Researcher: The target is the regulator of the melibiose operon from Photobacterium profundum, possibly just one domain of it: MRIAVKELNDKVGIKNVDHSANNIMSEVLLYISRNFRSNIKTRDIAEHLGLSPNYVTNIFTKNLGITIRQYILNLRVSYAKTLLIDTSLNITEIIYLSGFFSKNSFYLDFNHIAGCSPKDYSKSGFVVKLY

The starting nanobody, numbered sequentially rather than by an antibody scheme, is: QVQLVETGGGSVQAGDSLTLSCAASERLSDDTDVGWYRQVPGKEREPVAALWPRKGKPNYADSVEGRFTISRDNAKNTMYLRMSSLKPEDTAVYYCAAYSIDFRRGTRSYWGQGTQVTVSS

Here is the predicted structure of the unmutated complex.
């Protein structure tokens, strides 16, 4: 199926529209993966890639169905989960290392995304690691 | 073992500028997270500025954004906090911190001893 789509695009003279968008999407995701703990905005991603912010927003939502902000929050919470399980850092350090600069925002977003408190998450992971 | 040493603290007047330095005893990798915290006696230590990752766009606390700038000089193995338009509310002990987060080899955190900044009206 993927090969057939490529052949069709070549035959009708449509070049790299989907491939170009997929390459750009990969670069957006790579930039976010390296920078999600920093205070980055869509403008920063667009500037890095030499694109307009509107184009970046549109391609991102089209491909993933969520906003860039929500994607970044998911990554920050995932990083916090890893720190809670794999380190002895205190909760204040984990919050700020994960890219949150508000404790209130962290507790709300963590609970929303993870479905439990950071304390409860840490306890479940600690039990798993011991056994 | 990495040691961090802060210098540059002191007493200044409101509106003045001051630059803090944090020298590391060994080269820190480009992946080392670095930042500044501050603490007023009787209050929790709070973040001021951070580079996570160190090469990324800096993060600042709302109370200092636009006035403070975090930077680093890899050749000197030193990071800086340039503080301008200082206010009495910026009076605190300032700490630099570095974190080596390595899930295979373990996570290590390093803190300086702190340097006092006092801003008078």
């Amino acid at each position: 199926m993927r090969i057939a789509v490529k052949e069709l695009n070549d035959k009708v003279g449509i070049k790299n529209v989907d491939h170009s968008a997929n390459n750009i999407m990969s670069e957006v995701l790579l930039y976010i993966s390296r920078n999600f703990r920093s205070n980055i905005k869509t403008r920063d991603i667009a500037e890095h890639l030499g694109l307009s912010p509107n184009y970046v927003t549109n391609i991102f939502t089209k491909n993933l169905g969520i906003t860039i902000r929500q994607y970044i929050l998911n990554l920050r919470v995932s990083y916090a989960k890893t720190l809670l399980i794999d380190t002895s850092l205190n909760i204040t350090e984990i919050i700020y290392l994960s890219g949150f600069f508000s404790k209130n925002s962290f507790y709300l977003d963590f609970n929303h995304i993870a479905g439990c408190s950071p304390k409860d998450y840490s306890k479940s992971g600690f039990v798993v690691k011991l056994y | 073992q990495v040691q961090l040493v802060e210098t540059g603290g002191g007493s200044v007047q409101a509106g003045d500028s001051l630059t803090l330095s944090c020298a590391a005893s060994e080269r820190l990798s480009d992946d080392t997270d670095v930042g500044w915290y501050r603490q007023v006696p009787g209050k929790e230590r709070e973040p001021v500025a951070a580079l996570w990752p160190r090469k990324g766009k800096p993060n600042y606390a709302d109370s200092v954004e636009g006035r403070f700038t975090i930077s680093r000089d890899n050749a000197k193995n030193t990071m800086y906090l340039r503080m301008s338009s200082l206010k009495p509310e910026d009076t605190a002990v300032y700490y630099c911190a570095a974190y080596s987060i390595d899930f295979r080899r373990g996570t290590r955190s390093y803190w300086g001893q702190g340097t006092q900044v006092t801003v008078s009206s």

Where does it sit?

Modeller: On a surface of helices and loops. The target offers nonpolar side chains at Leu83, Leu89, Tyr96, Leu97 and Phe101, and charges at Arg37, Asp44, Glu93 and Lys103. All structures and effects on binding here are computed, not measured. Each variant is compared with the baseline, the best design so far.

Researcher: In CDR2, Trp52 rests against the target's Arg37, Tyr96 and Leu97, with a backbone hydrogen bond to Ser38. What does W52F do?

Modeller: It is predicted to be advantageous and enters the baseline. Phe52 keeps all three packing partners, though the Ser38 bond goes, as do the binder's Asn59 hydrogen bonds. The smaller ring may simply fit better.

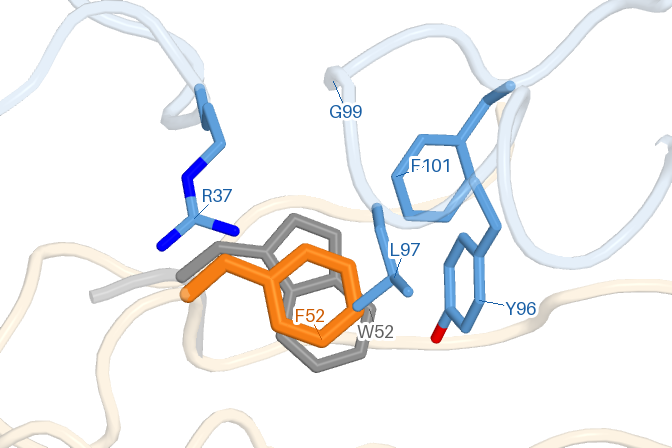
W52F near the target's Arg37, Tyr96 and Leu97, with the old side chain gray, the new one orange and target residues blue. In every panel, a dashed line is a polar contact in that particular model; the text goes by what most predictions agree on, which may be fewer bonds.

Researcher: Thr107 in CDR3 lies against the target's Thr87 and Leu89. What about T107Y?

Modeller: The prediction is strongly damaging. Tyr107 trades Thr87 for Leu97, while the binder's Ile101 loses both Leu83 and Leu97. The large ring probably displaces its neighbour.

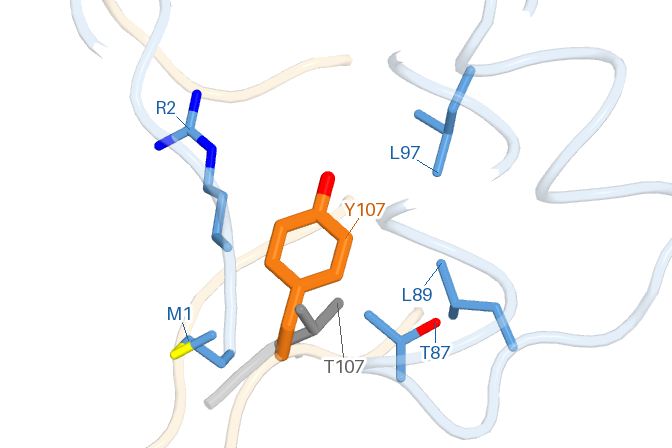
T107Y with the target's Thr87, Leu89 and Leu97.

Researcher: Lys55 in CDR2 has no lasting contact with the target. And K55A?

Modeller: It is predicted to be tolerated, with no real gain, so the baseline stands. Ala55 grazes the target's Arg34, Asn35 and Ser38, and nearby contacts reshuffle. The lysine apparently contributes little.

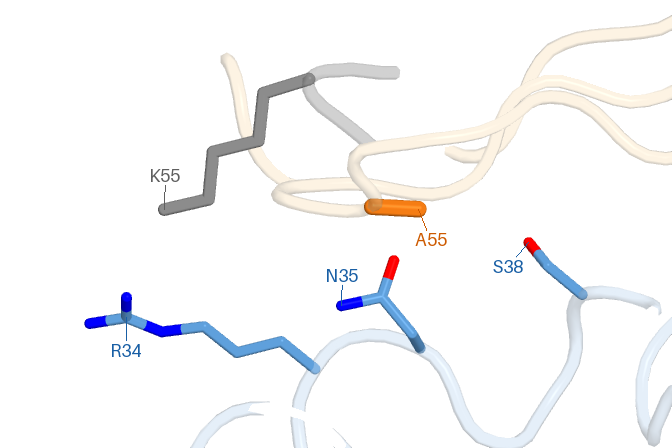
K55A near the target's Arg34, Asn35 and Ser38, with the old binder overlaid on the new pose.

Researcher: Asp33 in CDR1 forms a salt bridge with the target's Arg37 and touches Leu97. How does D33G fare?

Modeller: It is predicted to be severely damaging, with no reliable placement of the nanobody. Glycine removes both charge and packing, and may loosen the loop.

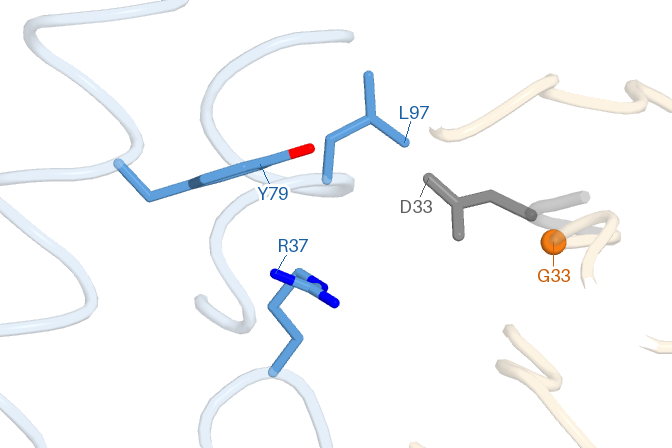
D33G with the target's Arg37, Tyr79 and Leu97.

Researcher: Take G56L+N59F+I101L. In CDR2, Gly56 brushes the target's Ser38 and Asn59 meets Asn39 and Phe101. In CDR3, Ile101 sits against Leu83 and Leu97.

Modeller: Together they are predicted to be very damaging. No trustworthy complex emerges, and the blame cannot be divided among the edits.

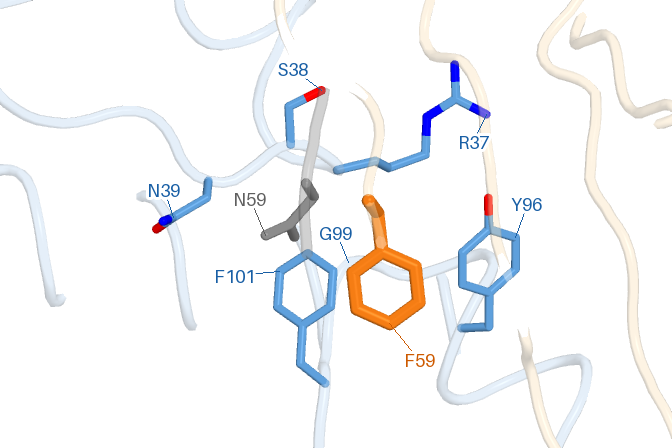
N59F with the target's Arg37, Ser38, Asn39 and Phe101.

Researcher: Pro58 in CDR2 only skims the target's Asn39. What happens with P58I?

Modeller: This is predicted to be highly damaging, leaving the binding position uncertain. So faint a contact cannot explain that, but proline's rigid ring may help shape CDR2.

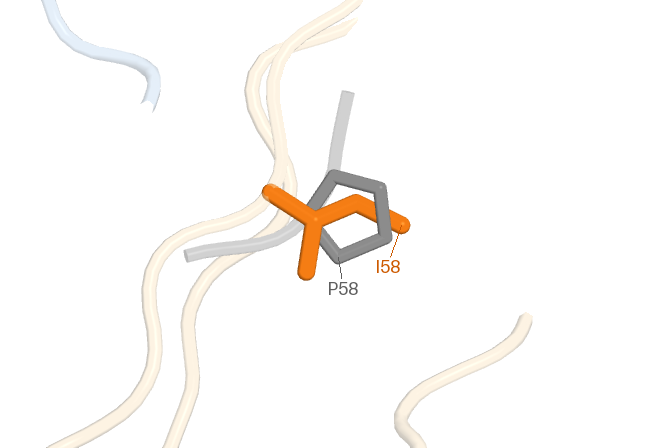
P58I overlaid on the earlier design's pose, with no target residue near enough to draw.

Researcher: Ser109 in CDR3 just reaches the target's Glu93. And S109H?

Modeller: It is predicted to be badly damaging, with no convincing pose. The contacts give no reason, though a stiff ring might fit poorly here.

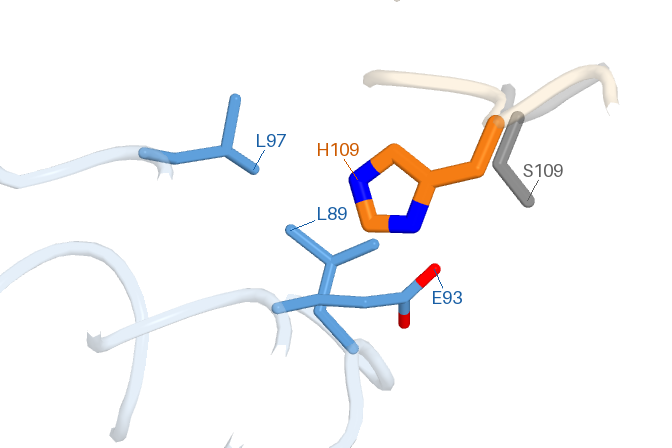
S109H overlaid on the earlier design's pose, near the target's Leu89, Glu93 and Leu97.

Researcher: What about I101E, where the isoleucine leans on the target's Leu83 and Leu97?

Modeller: The edit is predicted to be damaging. Glu101 holds no stable contact, and the binder's Phe103 loses Thr82 and Leu83. A carboxylate presumably prefers water to these leucines.

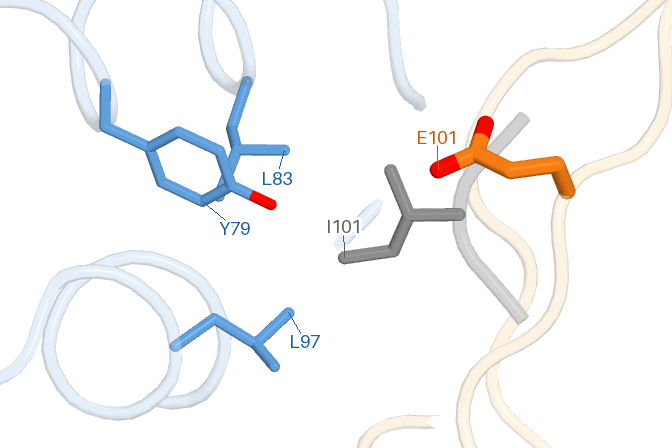
I101E with the target's Tyr79, Leu83 and Leu97.

Researcher: Back to Asp33, partner of the target's Arg37 and Leu97. What does D33I give?

Modeller: A result predicted to be damaging, though less so than glycine. Ile33 retains Leu97 but cannot pair with Arg37. This suggests that bulk helps but cannot replace the charge.

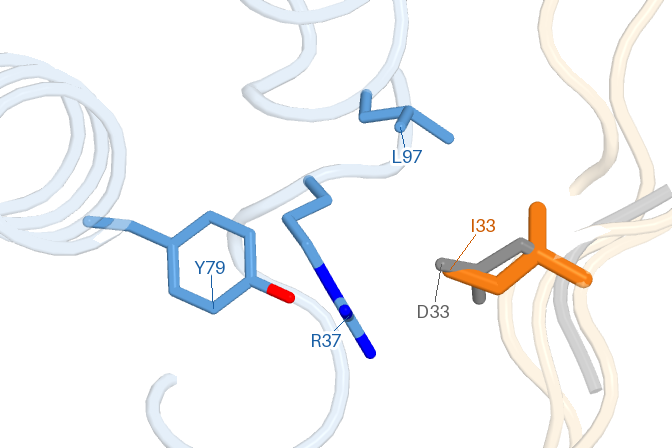
D33I with the target's Arg37, Tyr79 and Leu97.

Researcher: Ala50 in CDR2 touches the target's Tyr96 and Phe101 in the baseline. How about A50Y?

Modeller: It is predicted to be tolerated, about level with the baseline, and is not kept. Tyr50 meets Leu97 instead. The binder's Asn59 regains hydrogen bonds to the target backbone while Lys57 loses one, so gains and losses may cancel.

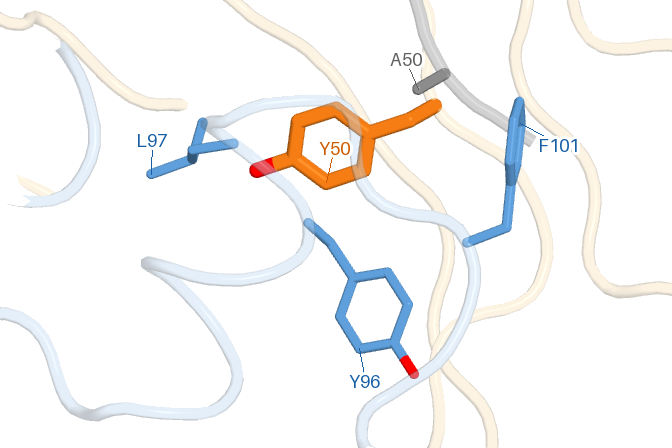
A50Y with the target's Tyr96, Leu97 and Phe101.

Researcher: Consider F52A+I101Y+S109N. Phe52 covers the target's Arg37, Tyr96 and Leu97, Ile101 contacts Leu83 and Leu97, and Ser109 grazes Glu93.

Modeller: The set is predicted to be severely damaging and yields no dependable pose. Lost packing at 52 or crowding at 101 could contribute, but no edit is isolated.

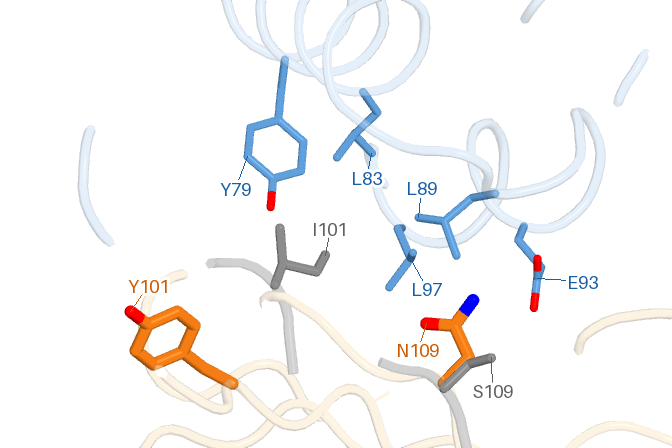
I101Y+S109N overlaid on the earlier design's pose, near the target's Leu83, Glu93 and Leu97.

Researcher: And K55A+G56D+S109K? Lys55 lacks a regular partner, while Gly56 and Ser109 lightly touch the target's Ser38 and Glu93, respectively.

Modeller: This variant is predicted to be advantageous, and all three edits join the baseline. Asp56 packs against and hydrogen-bonds to the target's Tyr31, with a backbone hydrogen bond to Asn35. Lys109 forms a salt bridge with Glu93, while Ala55 makes only glancing contact. K55A alone is neutral, so the new polar contacts probably matter, though their shares are unknown.

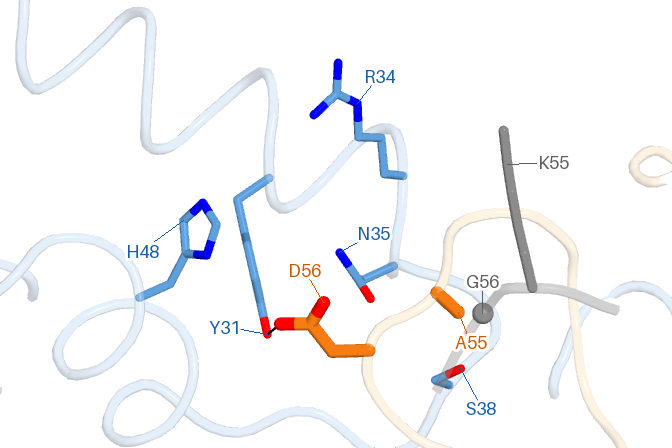
G56D+K55A near the target's Tyr31, Arg34, Asn35 and Ser38, with the old binder overlaid on the new pose.

Researcher: Tyr99 in CDR3 spans the target's Leu89, Glu93 and Leu97 and hydrogen-bonds to Glu93. What of Y99L?

Modeller: The predicted effect is strongly damaging. Leu99 keeps only Leu97, and the binder's Phe103 loses Leu83. Leucine has neither the reach nor the hydroxyl of tyrosine, and either could matter.

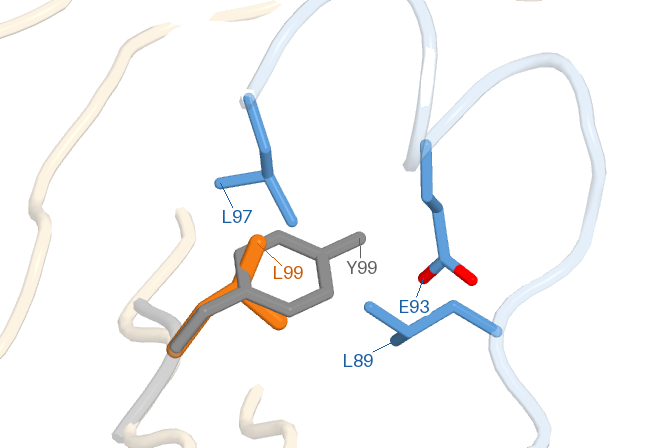
Y99L with the target's Leu89, Glu93 and Leu97.

Researcher: Take D33T+N59Y+T107I. Asp33 pairs with the target's Arg37 and touches Leu97. Asn59 now hydrogen-bonds to the backbone of the target's Arg37 and Gly99 and packs against Ser38 and Phe101. Thr107 meets Leu89.

Modeller: They are predicted to be very damaging, with no credible pose. Losing the acid at 33 is consistent with the other variants there, but any of these edits could contribute.

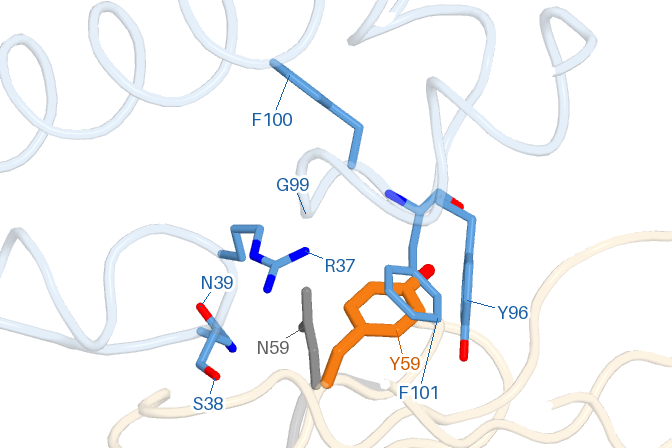
N59Y overlaid on the earlier design's pose, near the target's Arg37, Ser38, Gly99 and Phe101.

Researcher: Pro53 in CDR2 brushes the target's Arg34 and Arg37. What does P53G do?

Modeller: It is predicted to be advantageous and is kept. Gly53 only grazes Arg37, but the binder's Phe52, Ala55 and Lys57 gain packing against the target's Gly99, Asn35 and Ile40, respectively. Asp56 loses its Tyr31 hydrogen bond. A freer backbone may let the loop settle closer.

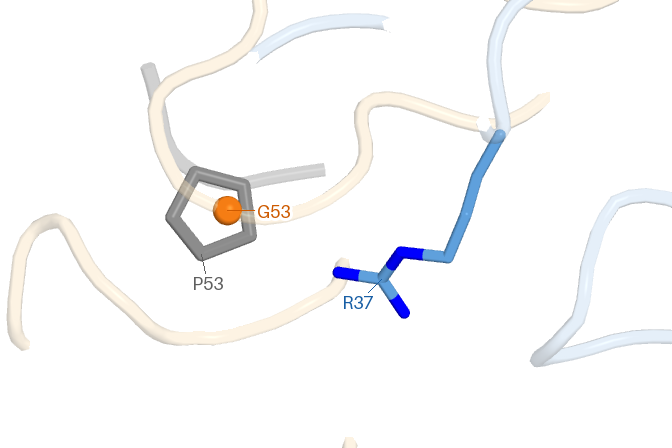
P53G beside the target's Arg37.

Researcher: Which design is best overall?

Modeller: The one carrying W52F+P53G+K55A+G56D+S109K, with a confidently modelled interface and predicted binding far better than at the start: QVQLVETGGGSVQAGDSLTLSCAASERLSDDTDVGWYRQVPGKEREPVAALFGRADKPNYADSVEGRFTISRDNAKNTMYLRMSSLKPEDTAVYYCAAYSIDFRRGTRKYWGQGTQVTVSS

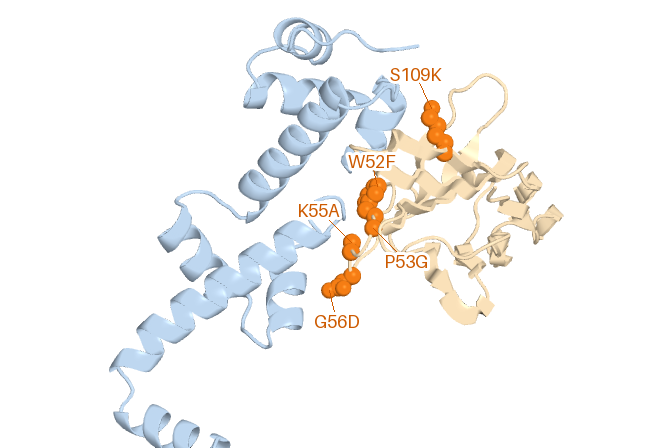
The whole final complex, with the target pale blue, the binder pale orange and side chains that differ from the start as orange spheres.

Researcher: So what does this target want?

Modeller: The predictions favor nonpolar packing flanked by matched charges. The binder needs an acid at 33 for the target's Arg37, tyrosine at 99 for Leu89, Glu93 and Leu97, and a hydrophobic side chain such as isoleucine at 101 for Leu83. Phenylalanine suits 52 better than tryptophan, and glycine suits 53 better than proline. Asp56 and Lys109 are favored as part of a group.

The modelled interface also uses the binder's Glu44 against the target's Lys103, Pro47 against Tyr96 and Phe101, and Phe103 against Thr82 and Leu83, though none is varied. Lys57 and Asn59 grip the target's loop around Ser38.

The predictions argue against removing the charge at 33, adding one at 101, shortening Tyr99, or placing isoleucine at 58, tyrosine at 107 or histidine at 109. Aromatics at 59 are suspect, but appear only alongside other edits.